# Fitting an antibody to the helices of FliJ

The surface this antibody covers is a helical stretch of the flagellar protein FliJ from Clostridium, where charged and polar side chains mingle with hydrophobic ones. The structures and binding effects described here are all predicted by computation, not measured in a lab.

Target: MGQTYKFKLQRLLDLREKEEDGKKIVFMEALREKNRVEEELKSLEDSFQRYSTVNNNMSVTERKIQHHYLNLLNSTIDITQEKLKTDEERVTLTRKELVTAQVNKKIVGILKDKDQAAFIKEENRIEQIQNDEFALYGFIRECGRR

Starting antibody Fv: VH: QVQLQESGPGLVAPSQSLSITCTVSGFFLKSRKINWVRQPPGKGLEWLGMINQEGTTAYNSALKSRLSISKDNSKSQVFLKMNSLHTDDTARYYCARSNTSGMNYWGQGTTVTVSS VL: DIVLTQSPASLSASVGETVTITCRASGNIENELAWYQQKQGKSPQLLVYYADVLKDGVPSRFSGSGSGTQYSLKINSLQPDDFGSYYCQHVDDITTFGGGTKLEIK

Computed backbone of the complex, before any changes:
């Protein structure tokens, strides 16, 4: 006495899942780019620290070359820092879009849960009515035989 | 190698002021956000405040009137000042570097005891 | 301001067991949630961020989940090194921590 449950909005639920998956991919790509730029910034900062040491044996020409290189590193660090800031903003934006897609999917999922529960409850009600009818028919037959 | 190290007074009398210095290495302060967090003995973590790349600060609302955070980018130092100490301010004090993901680098912490 | 309520406050478990720690927010925090582990006498360590993204180097037996106001940290197949305290955090410019969960060996 059972029927297979089918959710009328299953295609919408599947679409919302696909939308969530797409937003997760975009978010993870943004996060990977931010992490890559963070590692680049660390490498530049390490290089700046390493080349900042003044060696007493350095010639005037060598000190000028070091100074020029440190200025280049500092400029590159500043540019990389601005890119990191932009990347962090994109991570925040793509995260919000992913969360929105997750909520949209969850709303339809909740509707499915409620609809499935109502289906099961109705199936149980119908079964009880049928069982009561069988008992009544049995009683009527018994009484009618004399 | 990213490092943060707190240095504080250890023991302070009630009603006095607390000053803790966070010295950082392996990164430039101008490019990162720094937070202060404390932990009383046997209790949980409590965020105190932060200072961002531009020098903008934010504080725990319950403690805001007593807190001041500043930094010196050229010295790679961040400073926490807390006024009007109570014995309840006894805790281990941490500085931590953070980004949008959370606090991914922490100092070892320094213990401050507020006692007569 | 957002209040984070962790449960349980304390938990005893054996090596090899699976445990789940929960964090409930007083309002929707849109998965801006991090989890930290703090071993006895050590500084906290970030484990999970954005509710379900595992930090590089953290063993895959740790996992985060949740949305809206309800979040969980699950630790499969506990190892001796996993015992300590766990904290959730709402990640924001003004931020808060949960009260903590102490995970002890049975």
């Amino acid at each position: 006495m059972g029927q297979t449950y089918k959710f009328k909005l299953q295609r919408l639920l599947d679409l919302r899942e696909k939308e969530e998956d797409g937003k997760k991919i975009v978010f993870m790509e943004a996060l990977r780019e931010k992490n890559r730029v963070e590692e680049e910034l660390k490498s530049l900062e390490d290089s700046f620290q390493r080349y900042s040491t003044v060696n007493n044996n350095m010639s005037v020409t060598e000190r000028k070359i070091q100074h020029h290189y440190l200025n280049l590193l500092n400029s590159t660090i500043d540019i990389t820092q601005e890119k990191l800031k932009t990347d962090e903003e994109r991570v925040t934006l793509t995260r919000k879009e992913l969360v929105t897609a997750q909520v949209n999917k969850k709303i339809v999922g909740i509707l499915k849960d409620k609809d499935q529960a109502a289906f099961i409850k109705e199936e149980n009600r119908i079964e009880q009515i049928q069982n009561d009818e069988f008992a009544l028919y049995g009683f009527i037959r018994e009484c009618g035989r004399r | 190698q990213v490092q943060l190290q707190e240095s504080g007074p250890g023991l302070v009398a009630p009603s006095q002021s607390l000053s803790i210095t966070c010295t950082v290495s392996g990164f430039f302060l101008k490019s990162r956000k720094i937070n202060w967090v404390r932990q009383p003995p046997g209790k949980g973590l409590e965020w105190l405040g932060m200072i961002n790349q531009e020098g903008t600060t934010a504080y725990n609302s319950a403690l805001k009137s007593r807190l001041s955070i500043s930094k010196d980018n050229s010295k790679s130092q961040v400073f926490l000042k807390m006024n009007s100490l109570h014995t309840d301010d006894t805790a281990r004090y941490y500085c931590a570097r953070s980004n949008t993901s959370g606090m991914n680098y922490w100092g070892q912490g320094t213990t401050v005891t507020v006692s007569s | 301001d957002i209040v984070l309520t962790q449960s349980p406050a304390s938990l005893s478990a054996s090596v090899g067991e699976t445990v789940t720690i929960t964090c409930r927010a007083s309002g929707n925090i849109e998965n801006e949630l991090a989890w930290y582990q703090q071993k006895q006498g050590k500084s906290p360590q970030l484990l999970v961020y954005y509710a379900d993204v595992l930090k590089d180097g953290v063993p895959s037996r740790f996992s985060g989940s949740g949305s809206g106001t309800q979040y969980s940290l699950k630790i499969n197949s506990l190892q001796p090194d996993d015992f300590g305290s766990y904290y959730c955090q709402h990640v924001d410019d003004i931020t808060t921590f949960g009260g903590g969960t102490k995970l002890e060996i049975k």

Antibody residues are marked heavy or light and numbered sequentially along each chain, without a standard antibody scheme. Each step tests a substitution against the working design, the best so far.

## Step 1: heavy R32I

Problem: Heavy R32, in CDR-H1, rests against target L41 and forms a salt bridge with target E45. What happens with isoleucine there?

Solution: The variant ranks worse and is dropped. It cannot be placed reliably on the target. Isoleucine might suit a neighboring leucine, but it has no charge to offer E45, which is the likely cost.

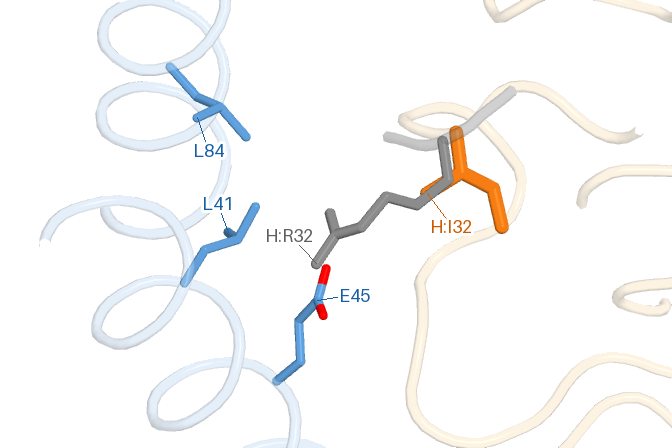
Heavy R32I near target L41, E45 and L84, with the old side chain gray, the new one orange and target residues blue. Dashes in these pictures mark polar contacts in a single prediction; the discussion ignores those that don't recur across predictions.

## Step 2: light E32D

Problem: Light E32, in CDR-L1, only grazes target R95. How does the shorter aspartate compare?

Solution: The ranking is essentially unchanged, so glutamate stays. Aspartate forms a salt bridge with R95, while light N31 loses touch with that arginine and other contacts appear, including a salt bridge from light D52 to target K24. The contacts do not explain why these gains bring no advantage.

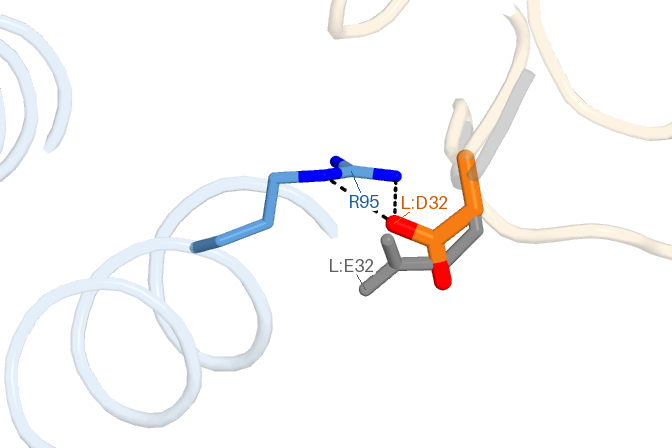
Light E32D beside target R95.

## Step 3: heavy E54V

Problem: Heavy E54, in CDR-H2, makes a salt bridge with target K85. What does valine do in its place?

Solution: Valine is predicted to impair binding and is not kept. No dependable binding arrangement emerges, plausibly because a small hydrophobic group leaves the lysine without its charged partner.

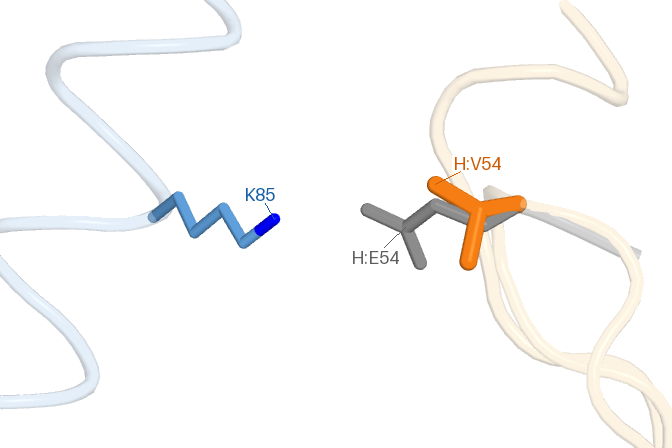
Heavy E54V laid onto the earlier design's pose, with target K85.

## Step 4: heavy S101K

Problem: Heavy S101, in CDR-H3, brushes target K34. How does lysine fare here?

Solution: It ranks worse, and serine remains. The modelled complex is too uncertain to read, but a long, positive side chain may crowd the site or repel K34.

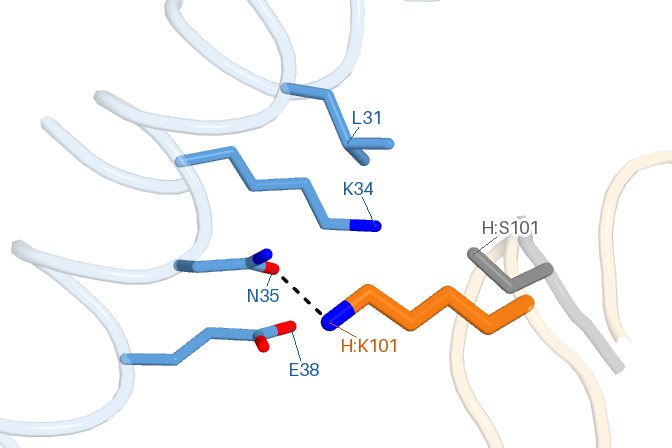
Heavy S101K near target L31, K34, N35 and E38.

## Step 5: light Y50E

Problem: Light Y50, in CDR-L2, lies against target F27, V91 and R95, with a backbone hydrogen bond to R95. What if it becomes glutamate?

Solution: Predicted binding is impaired, so tyrosine stays. The variant finds no convincing placement. An acid could in principle pair with R95, but it probably makes a poor substitute for a ring beside F27 and V91.

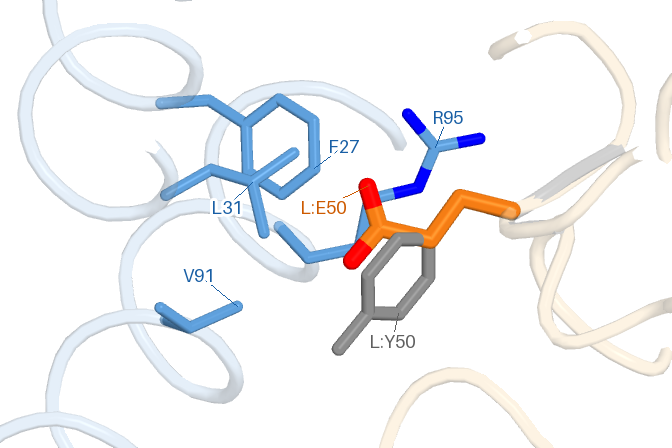
Light Y50E laid onto the earlier design's pose, with target F27, L31, V91 and R95.

## Step 6: heavy R32Y

Problem: Heavy R32 still touches target L41 and pairs with target E45. What does tyrosine make of this site?

Solution: This design ranks worse and is set aside, with no trustworthy model of its contacts. Tyrosine offers bulk and a hydroxyl but, like isoleucine, lacks the positive charge that E45 seems to favor.

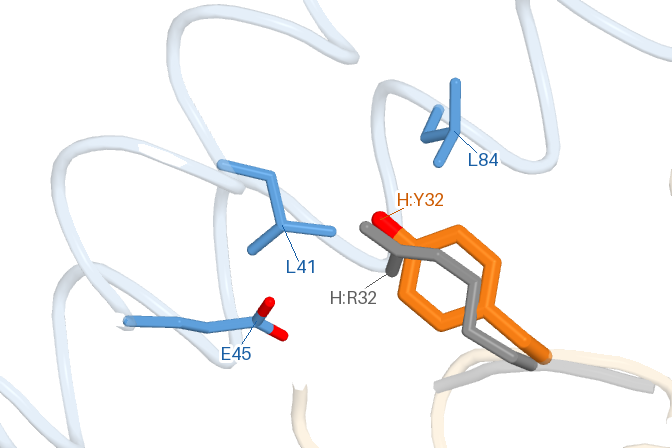
Heavy R32Y near target L41, E45 and L84.

## Step 7: heavy S31H

Problem: Heavy S31, in CDR-H1, sits against target Q81. What changes with histidine?

Solution: The variant ranks far better and becomes the working design. Histidine keeps the Q81 contact and adds a hydrogen bond to target D78, probably because its polar ring reaches farther than serine.

The surroundings adjust too. Heavy Q1 gains backbone hydrogen bonds to target D46 and Q49. Meanwhile, heavy F28 and K30 lose hydrogen bonds to target E45 and N74, respectively, and heavy R32 leaves target L41. The benefit may therefore extend beyond histidine's own contacts.

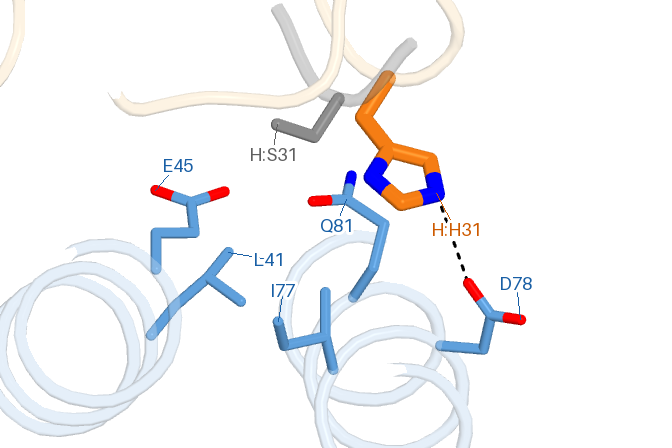
Heavy S31H among target L41, E45, I77, D78 and Q81.

## Step 8: light Y49L

Problem: Light Y49, a framework residue, leans on target L31. How does leucine compare?

Solution: The two rank about equally, and tyrosine is retained. Leucine also contacts L31, and heavy R32 picks up a hydrogen bond to target Q81. Hydrophobic contact seems to be enough at this position, with or without a ring.

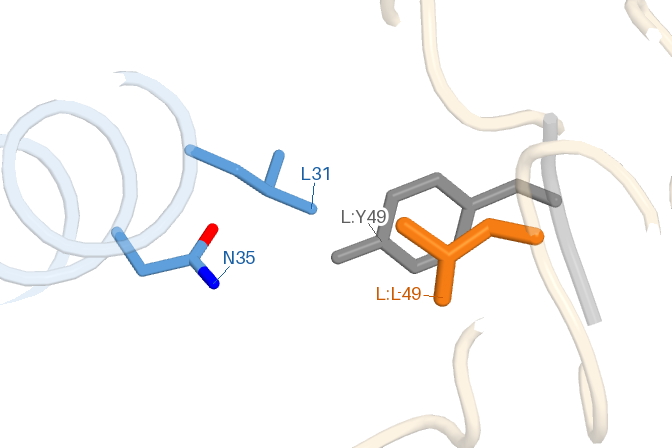
Light Y49L near target L31 and N35.

## Step 9: light Y50W

Problem: Light Y50 spans target F27, V91 and R95. How does the larger ring of tryptophan fit?

Solution: Tryptophan is predicted to impair binding and is discarded. It keeps V91 and R95, including the backbone hydrogen bond, and reaches target T92, but it loses F27. Together with the glutamate result, this suggests that the site needs a ring shaped to meet F27.

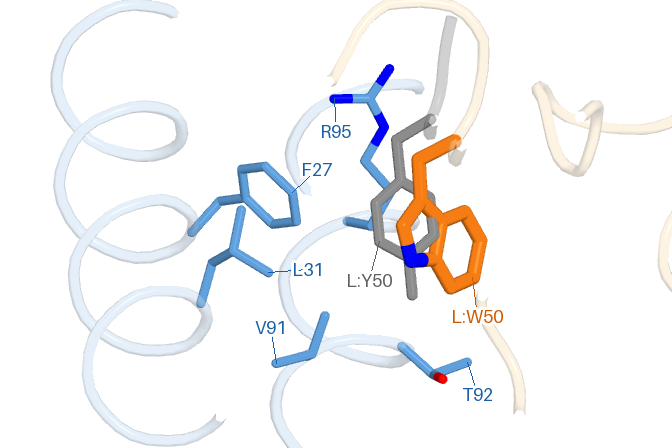
Light Y50W among target F27, L31, V91, T92 and R95.

## Step 10: heavy N52D

Problem: Heavy N52, in CDR-H2, has no consistent contact with the target. What is the effect of aspartate?

Solution: The ranking hardly moves, so asparagine stays. Aspartate makes no lasting contact either, which probably explains the tolerance. Heavy R32 again bonds to target Q81, without evident benefit.

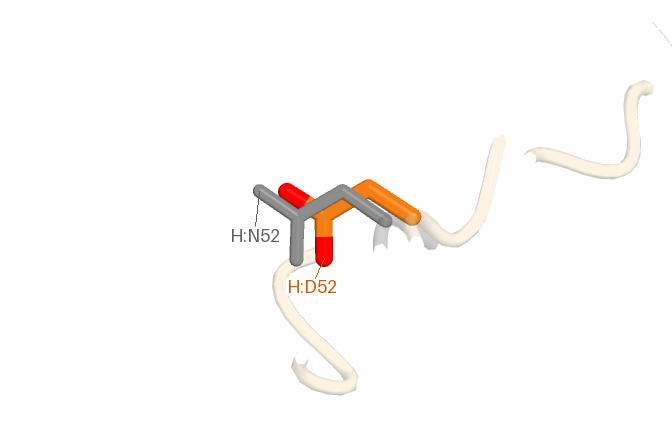
Heavy N52D, with no target residue close enough to be drawn.

## Step 11: light D52S

Problem: In the working design, light D52 of CDR-L2 forms a salt bridge with target R95. What happens with serine?

Solution: Serine is predicted to improve binding and joins heavy S31H in the working design. It has no stable target contact itself. However, light E30 now forms a salt bridge with R95, and light N31 a hydrogen bond with target Q102. Removing a competing acid may free R95 to pair with CDR-L1. The bond from heavy R32 to target Q81 also appears, but it has accompanied unchanged and worse rankings, so it is an unlikely explanation.

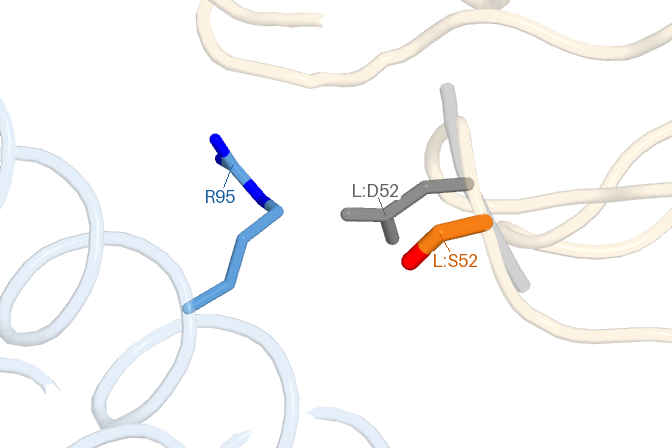
Light D52S beside target R95.

## Step 12: heavy G26L

Problem: Heavy G26, in CDR-H1, makes only glancing contact with target E45 and Q49. What does adding a leucine side chain do?

Solution: The result ranks far worse, and glycine is kept. The antibody shifts on the target, with leucine meeting target F134 and heavy Q1 losing its backbone bonds to target D46 and Q49. The original arrangement may depend on glycine's small size or backbone flexibility.

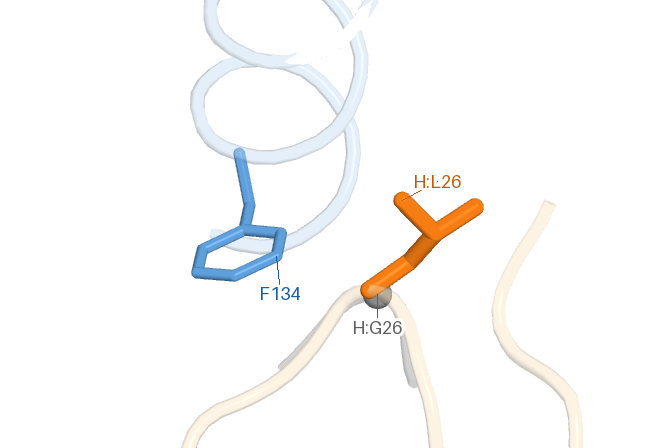
Heavy G26L with target F134, the old binder laid onto the new pose.

## Step 13: heavy R32L

Problem: Heavy R32 now has a salt bridge to target E45 and a hydrogen bond to target Q81. How does leucine perform?

Solution: It is predicted to impair binding severely, so arginine stays. No credible placement is found, and leucine's side chain could make neither polar interaction. Isoleucine, tyrosine and leucine all remove the charge, which points to the E45 salt bridge as important.

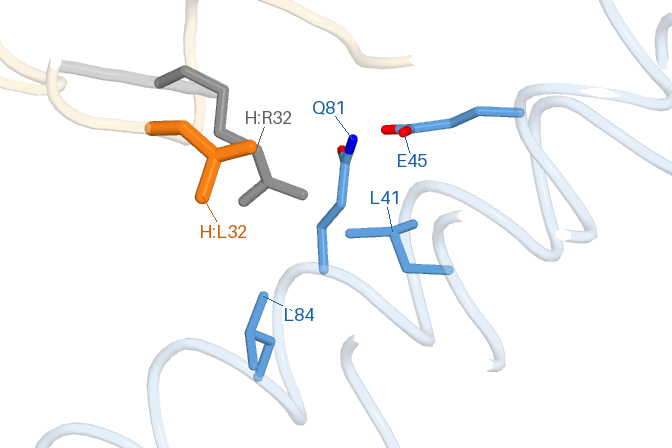
Heavy R32L near target L41, E45, Q81 and L84.

## Step 14: light Y50D

Problem: Light Y50 now nestles against target F27, L31, V91 and R95. What happens with aspartate?

Solution: Aspartate ranks far worse and is dropped, leaving no reliable picture of the complex. A short acid presumably cannot cover this largely hydrophobic patch. Tyrosine appears to fit it better than either acid or the bulkier tryptophan.

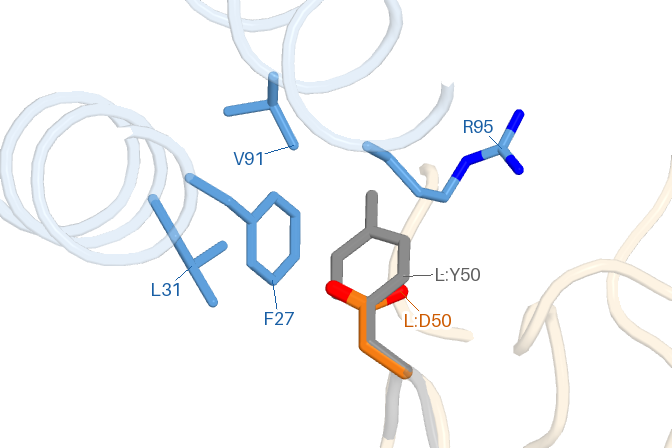
Light Y50D laid onto the earlier design's pose, with target F27, L31, V91 and R95.

## The resulting design

The best design carries heavy S31H and light D52S. It ranks far better than the start, though its predicted interface is only moderately confident.

Final antibody Fv: VH: QVQLQESGPGLVAPSQSLSITCTVSGFFLKHRKINWVRQPPGKGLEWLGMINQEGTTAYNSALKSRLSISKDNSKSQVFLKMNSLHTDDTARYYCARSNTSGMNYWGQGTTVTVSS VL: DIVLTQSPASLSASVGETVTITCRASGNIENELAWYQQKQGKSPQLLVYYASVLKDGVPSRFSGSGSGTQYSLKINSLQPDDFGSYYCQHVDDITTFGGGTKLEIK

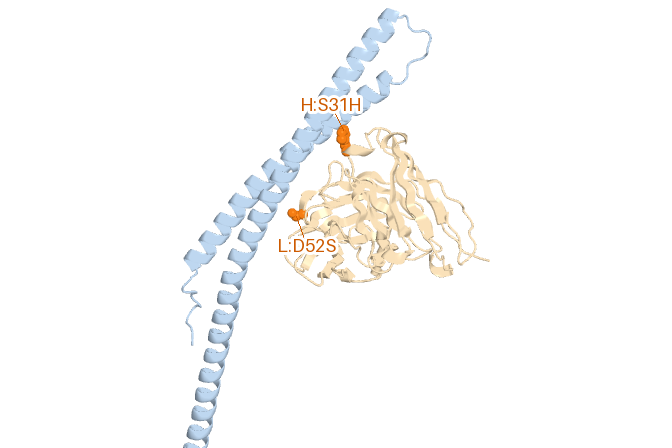
The whole final complex, with the target pale blue, the binder pale orange and side chains that differ from the start as orange spheres.

## What FliJ wants from a binder

On the heavy chain, the predictions favor arginine at 32, facing target E45, and histidine at 31, against target Q81. The histidine's bond to target D78 is not seen in the final model. They also favor glutamate over valine at heavy 54, although its initial salt bridge is likewise absent. Heavy F28 covers target F48 and I77, and heavy N99 bonds to target E38, but neither position was varied.

On the light chain, they favor tyrosine at 50 over the patch of target F27, L31, V91 and R95. Light 49 accepts tyrosine or leucine against target L31. Serine is preferred to aspartate at light 52, with light E30 and E32 supplying the acids that pair with target R95.

The predictions argue against uncharged replacements at heavy 32, acids or tryptophan at light 50, leucine at heavy 26 and lysine at heavy 101. Overall, they favor matched charges and well-fitted rings, with each salt bridge judged by how it affects its neighbors.